Interviewer: What surface does this minibinder cover?

Designer: A mostly helical face of an HPt domain-containing protein from an unclassified Arthrobacter, with both nonpolar and charged side chains. Every structure and binding outcome here is predicted, not measured.

Interviewer: The target sequence is: MPLVDPVVLQDLEDELGQPDLVTNFAKDYVRLWEQRERRLIASLANQDRAAALDAVISLKVSSTMVGALRLAGLAQALESAVRRGDLGGGFFPELISAHGWATVNELRAQYLQHRG

And the 63-residue starting design is: MSKKLKKLRKGFKLFSKQFPKPSPSFLELFEGAVSSEDEDLSPEEIYKKLKELEESYKEEEKQ

Modelled complex:
Amino acid sequence: MPLVDPVVLQDLEDELGQPDLVTNFAKDYVRLWEQRERRLIASLANQDRAAALDAVISLKVSSTMVGALRLAGLAQALESAVRRGDLGGGFFPELISAHGWATVNELRAQYLQHRG
Amino acid sequence: MSKKLKKLRKGFKLFSKQFPKPSPSFLELFEGAVSSEDEDLSPEEIYKKLKELEESYKEEEKQ
Repeated sequence: MPLVDPVVLQDLEDELGQPDLVTNFAKDYVRLWEQRERRLIASLANQDRAAALDAVISLKVSSTMVGALRLAGLAQALESAVRRGDLGGGFFPELISAHGWATVNELRAQYLQHRG
Repeated sequence: MSKKLKKLRKGFKLFSKQFPKPSPSFLELFEGAVSSEDEDLSPEEIYKKLKELEESYKEEEKQ
């Protein structure tokens, strides 16, 4: 079962009528993943609720847009925990990190490899 | 797909027609706009927020 749903990206290309826009969004998603991962982890470690909410909401929505629905679901769960004041996050940060790197690798290999 | 995401995609589409090569990347502008996801913004309101962010970036470049 793929981590990135290719139908989501194809539907977005069709809806926007600008395939290059979708490709560039996905390239930036891959390029910036490590920075976003570090931002999320640091915000939780610093107990910075506002920064953690910004980081996890951005992750949830951008992951949904590229079709990374499992990662988006993990981000949604962490978002709910952060809103309740649970910035320890349990094992969600490790799960998000592992799934995020796997998702980025899949997006690079399956979607971006054929689009330059 | 949620109603909020559909509205975000429509606002994004409107913005991309006017700003096909924005100064910050589309992802970076999108992140600025999604920080208010808890608000139930219309596609037109999302467009305005993206436009304001892009114009703010261009104003900094002038200085």

Can I order p.Leu27Gln with p.Val34Ala without worrying about losing binding?

Designer: No, predicted binding drops, so the start remains the running best. Binder Leu27, in helix 2, lies against the target's Phe25, Asp28, Tyr29 and Leu32, while loop residue Val34 covers target Val61. Both mutations remove nonpolar surface, but the variant has no reliable pose, and I can't separate their effects.

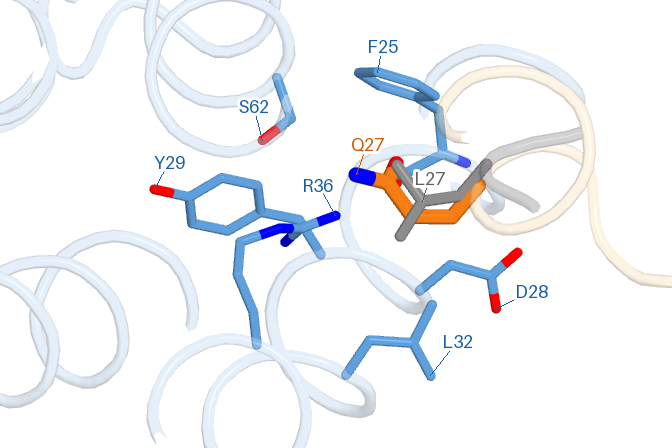
The p.Leu27Gln site near target Phe25, Asp28, Tyr29 and Leu32, with the old side chain gray, the new one orange and target residues blue. Here and below, any dashes link polar atoms that lie close in one sampled model; some don't hold up in repeat predictions, and the text doesn't count them.

Interviewer: What's the effect of p.Leu27Gln, p.Gly32Ala and p.Ser35Lys?

Designer: Negative, by prediction. In the starting binder, Gly32 has no steady partner and Ser35 only grazes target Asp54. Again the placement is uncertain. Both setbacks share Gln27, but neither tests it alone.

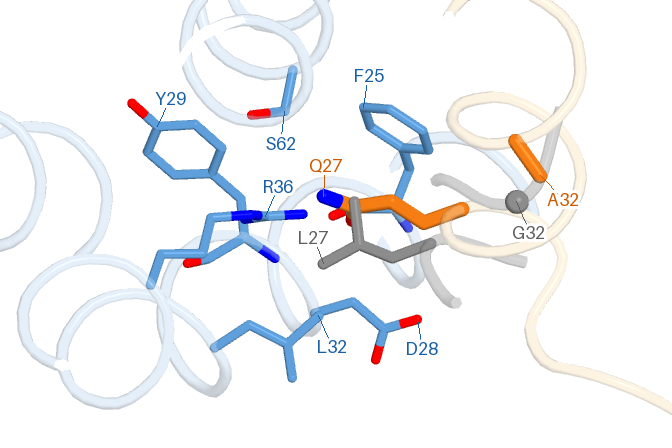
The p.Leu27Gln and p.Gly32Ala sites, with target Phe25, Tyr29, Leu32 and Arg36.

Interviewer: Do p.Lys17Glu, p.Leu27Gln and p.Phe30Ile weaken or strengthen binding?

Designer: They strengthen predicted binding, and this becomes the running best. Binder Gln27 keeps leucine's neighbors and adds hydrogen bonds to target Arg36 and the backbone of target Phe25. Its amide apparently suits this partly polar spot, given the right accompanying mutations. Binder Ile30 retains target Phe25 and Met65 but gives up Val61, and Glu17 loses lysine's faint contact with target Gln18. Binder Glu31 also gains a salt bridge to target Arg39.

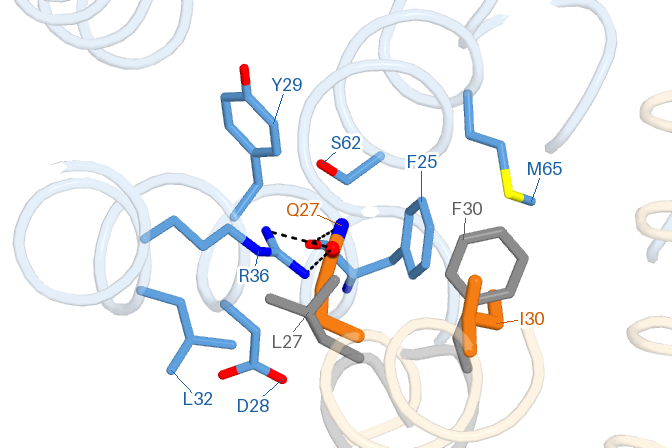
The p.Leu27Gln and p.Phe30Ile sites, with target Phe25, Tyr29, Arg36 and Met65.

Interviewer: Is p.Leu5Trp with p.Ser25Val a neutral change?

Designer: No, it's predicted to be very detrimental, with no dependable pose. Binder Leu5, in helix 1, rests on target Thr64, and loop residue Ser25 on target Asp28. Tryptophan may be too bulky, or valine a poor neighbor for a carboxylate.

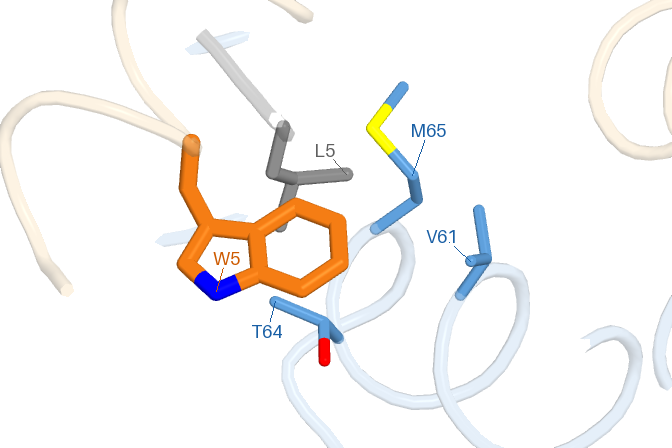
The p.Leu5Trp site, with target Val61, Thr64 and Met65.

Interviewer: Should p.Pro24Val with p.Ser35Lys be considered a downgrade?

Designer: No, a predicted upgrade, and both carry forward. Binder loop position 24 has no steady contact either way. Lys35 brings a positive charge near target Asp54 but only brushes it, and binder Ile30 loses its packing on target Phe25. The contacts don't explain this gain.

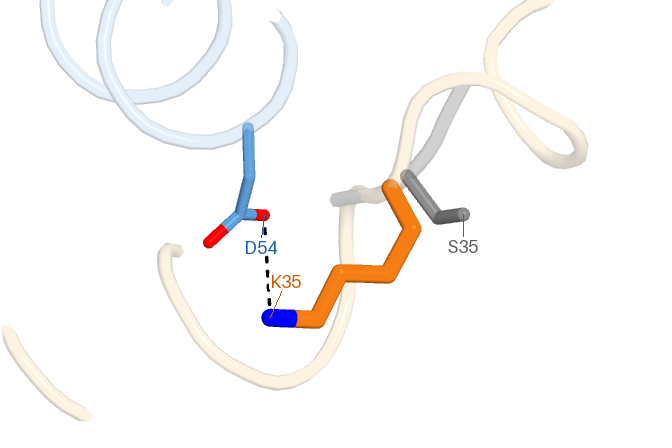
The p.Ser35Lys site beside target Asp54.

Interviewer: Can I order p.Ser16Lys, p.Phe26Leu and p.Glu39Lys without losing binding?

Designer: No, predicted binding falls sharply, and the pose becomes uncertain. In the running best, Ser16 skims target Leu16, Gln18 and Leu21, Phe26 sits against target Phe25, and Glu39 has no stable partner. A long lysine might crowd the space around serine, though any of the three could be responsible.

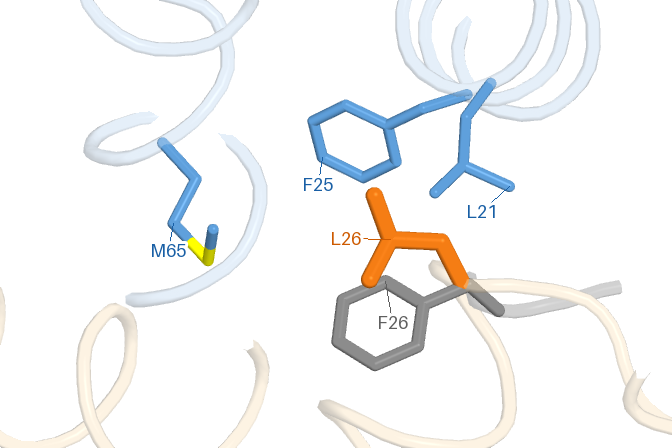
The p.Phe26Leu site, with target Leu21, Phe25 and Met65.

Interviewer: What about p.Ser25Ile, p.Glu31Tyr and p.Glu39Phe?

Designer: Negative, and strongly so in the prediction, which finds no trustworthy placement. Binder Glu31, in helix 2, forms salt bridges with target Arg36 and Arg39 and a hydrogen bond with target Ser58. Tyrosine can't supply that charge. The binder also gets another branched, nonpolar residue beside target Asp28, and a ring at position 39, which had no steady contact.

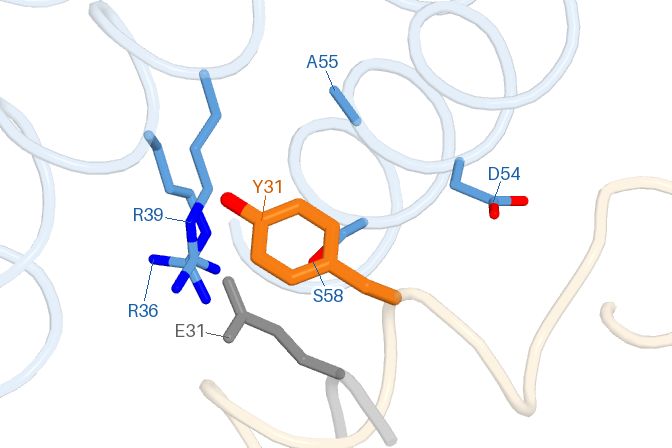
The p.Glu31Tyr site, with target Arg36, Arg39, Asp54 and Ser58.

Interviewer: Do p.Leu8Ala, p.Ser16Tyr and p.Glu31Tyr weaken or strengthen binding?

Designer: They greatly weaken predicted binding, leaving no convincing pose. Alanine shortens the binder side chain that covers target Met65, and tyrosine adds bulk where Ser16 made only light contact. Losing the binder's Glu31 salt bridges is again a plausible cause, but isn't isolated.

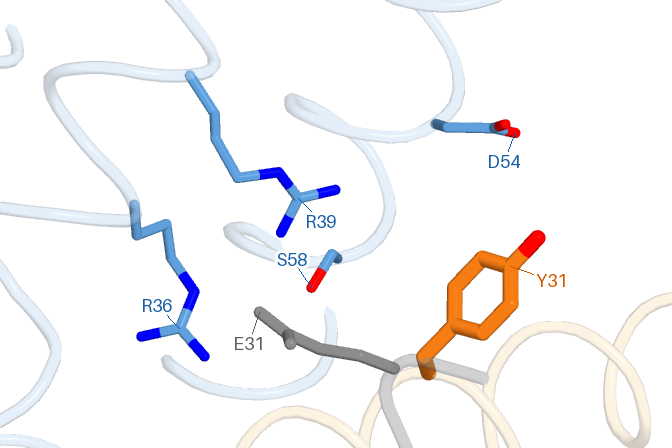
The p.Glu31Tyr site among target Arg36, Arg39 and Ser58.

Interviewer: Is p.Phe26Val with p.Ile30Val neutral?

Designer: No, it's modelled as highly detrimental. Binder Val26 still meets target Phe25, and Val30 touches target Val61 and Met65 lightly, as isoleucine did, while also grazing Phe25. The contacts hardly account for the drop. Perhaps shrinking both helix 2 residues leaves this nonpolar patch underfilled.

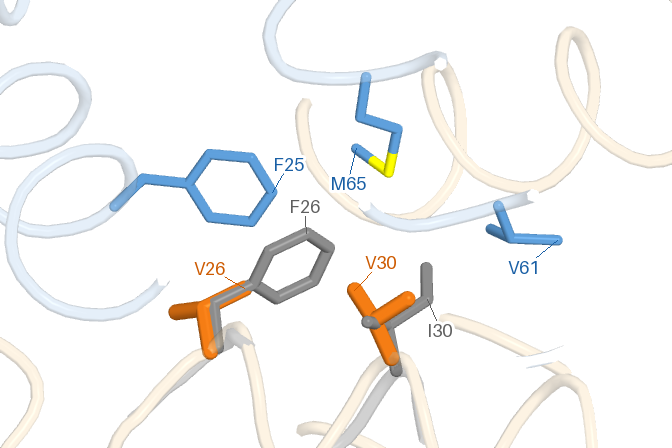
The p.Phe26Val and p.Ile30Val sites, with target Phe25, Val61 and Met65.

Interviewer: Would you call p.Leu5Met with p.Leu8Ile a downgrade?

Designer: No, a predicted upgrade, and the new running best. Binder Met5 keeps target Thr64 and Met65 and also reaches Val61, while Ile8 shifts from Met65 to Val61. Binder Ile30 regains target Phe25, though Lys13 loses its hydrogen bond to the backbone of target Glu15. Flexible methionine and branched isoleucine may together fit this nonpolar surface more closely.

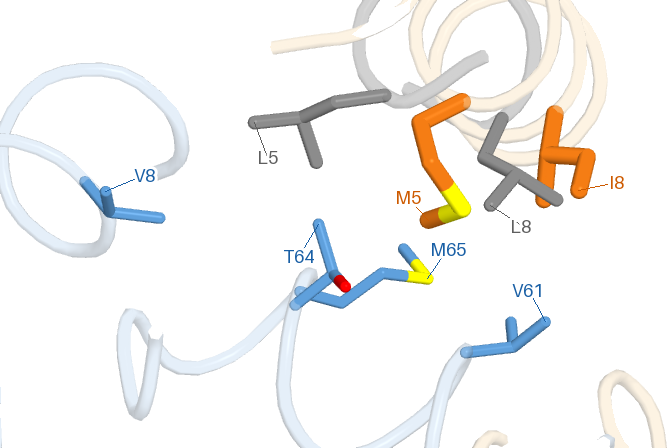
The p.Leu5Met and p.Leu8Ile sites, with target Val8, Val61, Thr64 and Met65.

Interviewer: Can I safely order p.Phe26Leu with p.Val34Ala?

Designer: No, expect a large loss of binding. Binder Leu26 keeps target Leu21 and Phe25, and Ala34 keeps target Val61, albeit with smaller side chains. Elsewhere, two salt bridges disappear: binder Glu28 to target Arg31, and binder Glu31 to target Arg39. Binder Lys35 gains one with target Asp54 but also approaches the like charge of target Arg39. That rearrangement may be the cost.

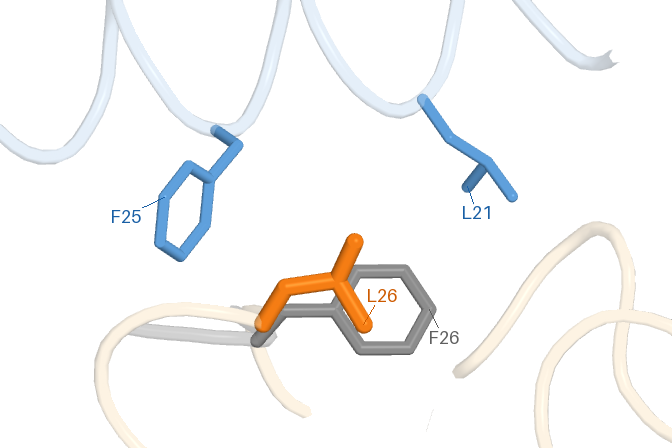
The p.Phe26Leu site beside target Leu21 and Phe25.

Interviewer: What do p.Glu31Lys and p.Lys35Pro do to binding?

Designer: Negative, with a steep predicted fall. Binder Lys31 loses glutamate's bonds to target Arg36, Arg39 and Ser58, and merely grazes Asp54. Pro35 trades a faint contact with target Asp54 for one with Ile57, and binder Phe12 slips off target Leu16 and Leu21. Reversing the charge beside two arginines is the likelier culprit, although proline could also distort the loop.

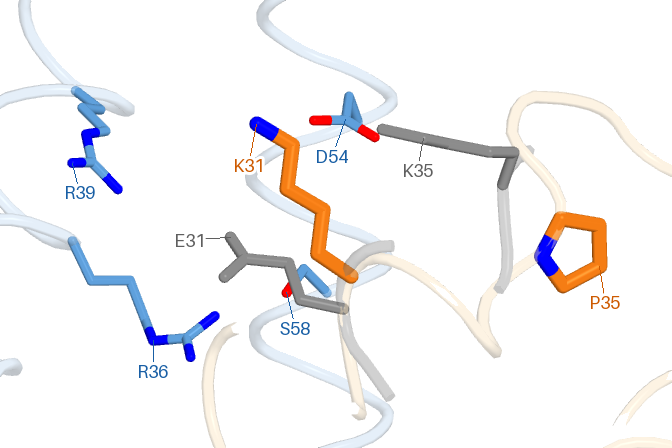
The p.Glu31Lys and p.Lys35Pro sites, with target Arg36, Arg39, Asp54 and Ser58.

Interviewer: Do p.Phe26Leu, p.Glu39Asp and p.Leu50Met weaken or strengthen binding?

Designer: They strengthen it in the model, so all three join the running best. Binder Leu26 holds target Leu21 and Phe25 as phenylalanine did, Asp39 just reaches the oppositely charged target Arg83, and position 50, in helix 3, still has no steady contact. The reason for the gain is unclear, but Leu26 is evidently acceptable, so it needn't have caused the earlier losses.

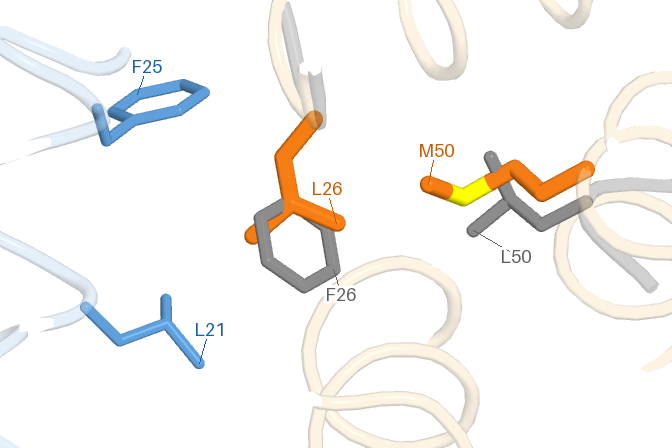
The p.Phe26Leu and p.Leu50Met sites, with target Leu21 and Phe25.

Interviewer: Are p.Ile8Met, p.Phe12Asp and p.Ser36Tyr neutral together?

Designer: No, they're predicted to be severely detrimental, and no pose is credible. Binder Phe12, in helix 1, sits among target Leu12, Phe25 and Met65, where burying aspartate's charge would probably be costly. The binder also loses Ile8, which packs against target Val61, and little Ser36, which touches target Leu53 and hydrogen-bonds to Asp54.

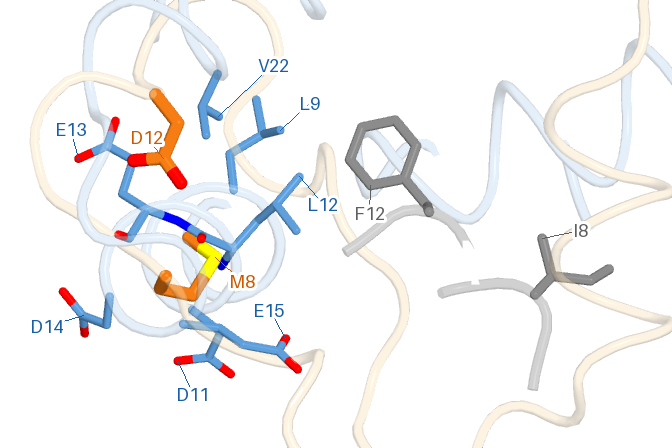
The p.Phe12Asp and p.Ile8Met sites, with the variant laid onto the earlier design's pose, near target Asp11, Leu12 and Glu15.

Interviewer: Is the variant with p.Phe12Tyr, p.Glu28Asp and p.Lys35Glu a downgrade?

Designer: Yes, a large predicted one. Binder Tyr12 leaves target Leu12, Phe25 and Met65 for Leu16, perhaps because its hydroxyl suits that greasy site poorly. The shorter binder Asp28 loses both the salt bridge to target Arg31 and the packing on target Leu32. Binder Glu35 still grazes target Asp54, now with a like charge. Each could contribute.

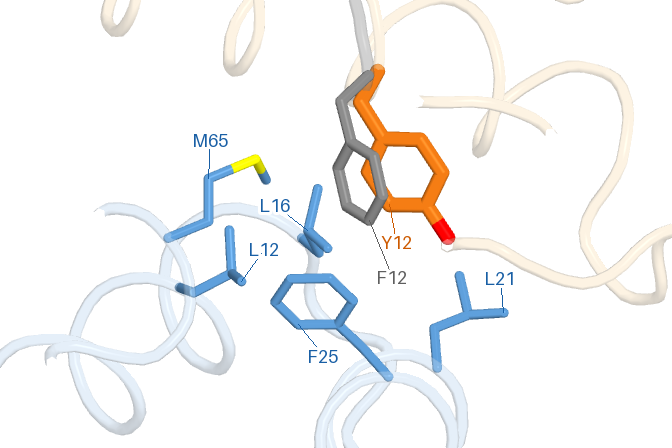
The p.Phe12Tyr site, with target Leu12, Leu16, Phe25 and Met65.

Interviewer: Can I order p.Phe12Met with p.Glu60Lys without losing binding?

Designer: Yes, predicted binding improves, making this the running best. Binder Met12 keeps target Leu12 and Phe25 but releases Met65. Binder Ile8 and Ile30 now both meet that methionine, and Ile30 also picks up target Phe25, though Ser16 and Leu26 lose target Leu21. A slimmer nonpolar side chain may let its neighbors settle in. Binder position 60 has no steady contact before or after, but I can't exclude an indirect effect.

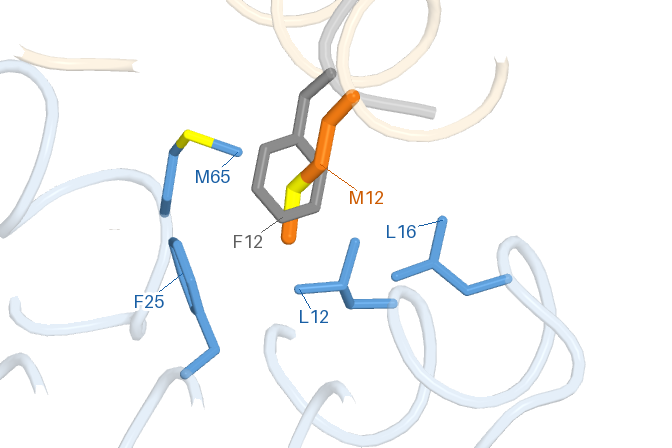
The p.Phe12Met site, with target Leu12, Leu16, Phe25 and Met65.

Interviewer: What's the effect of p.Ile8Arg with p.Arg9Leu?

Designer: Negative, by a wide predicted margin. Binder Arg8 keeps target Met65 but loses Val61, as does binder Met5. Binder Leu9 still touches target Leu12 and Glu15 but can't form arginine's salt bridge to Glu15. The pair seems to put charge on a nonpolar patch while removing it from a place where it had a partner.

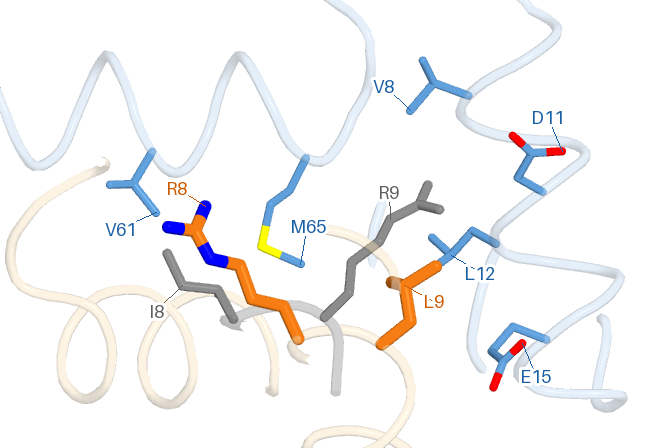
The p.Ile8Arg and p.Arg9Leu sites, with target Leu12, Glu15, Val61 and Met65.

Interviewer: Which design comes out best overall?

Designer: The running best that gained p.Phe12Met and p.Glu60Lys. Its predicted binding is far better than the start's, and its modelled interface is confident.

Its sequence is: MSKKMKKIRKGMKLFSEQFPKPSVSLQELIEGAVKSEDDDLSPEEIYKKMKELEESYKEKEKQ

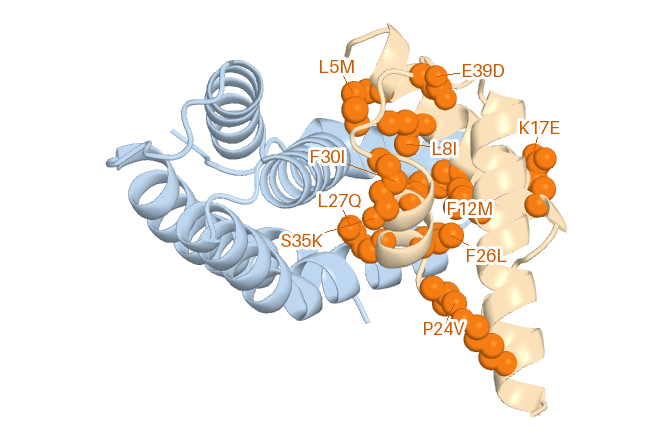
The whole final complex, with the target pale blue, the binder pale orange and side chains that differ from the start as orange spheres.

Interviewer: What does this target want from a binder?

Designer: The predictions favor medium-sized nonpolar side chains over the target's Leu12, Phe25, Val61, Thr64 and Met65. The binder supplies these with Met5, Ile8, Met12, Leu26 and Ile30.

Around that core they favor matched polar partners: binder Arg9 for target Glu15, binder Glu28 for target Arg31, and binder Glu31 for target Arg36, Arg39 and Ser58. Binder Gln27 combines packing with hydrogen bonds to target Arg36 and the Phe25 backbone, and small serines at binder positions 25 and 36 sit against target Asp28 and Asp54.

They disfavor variants that put charge at binder position 8 or 12, tyrosine at 12 or tryptophan at 5, shrink both 26 and 30 to valine, trim Val34, enlarge Ser16, Ser25 or Ser36, or give up the salt bridges. Since every mutation came with others, these preferences are inferences, and binder Gln27, Leu26 and Lys35 show that the same residue can appear in both better and worse designs.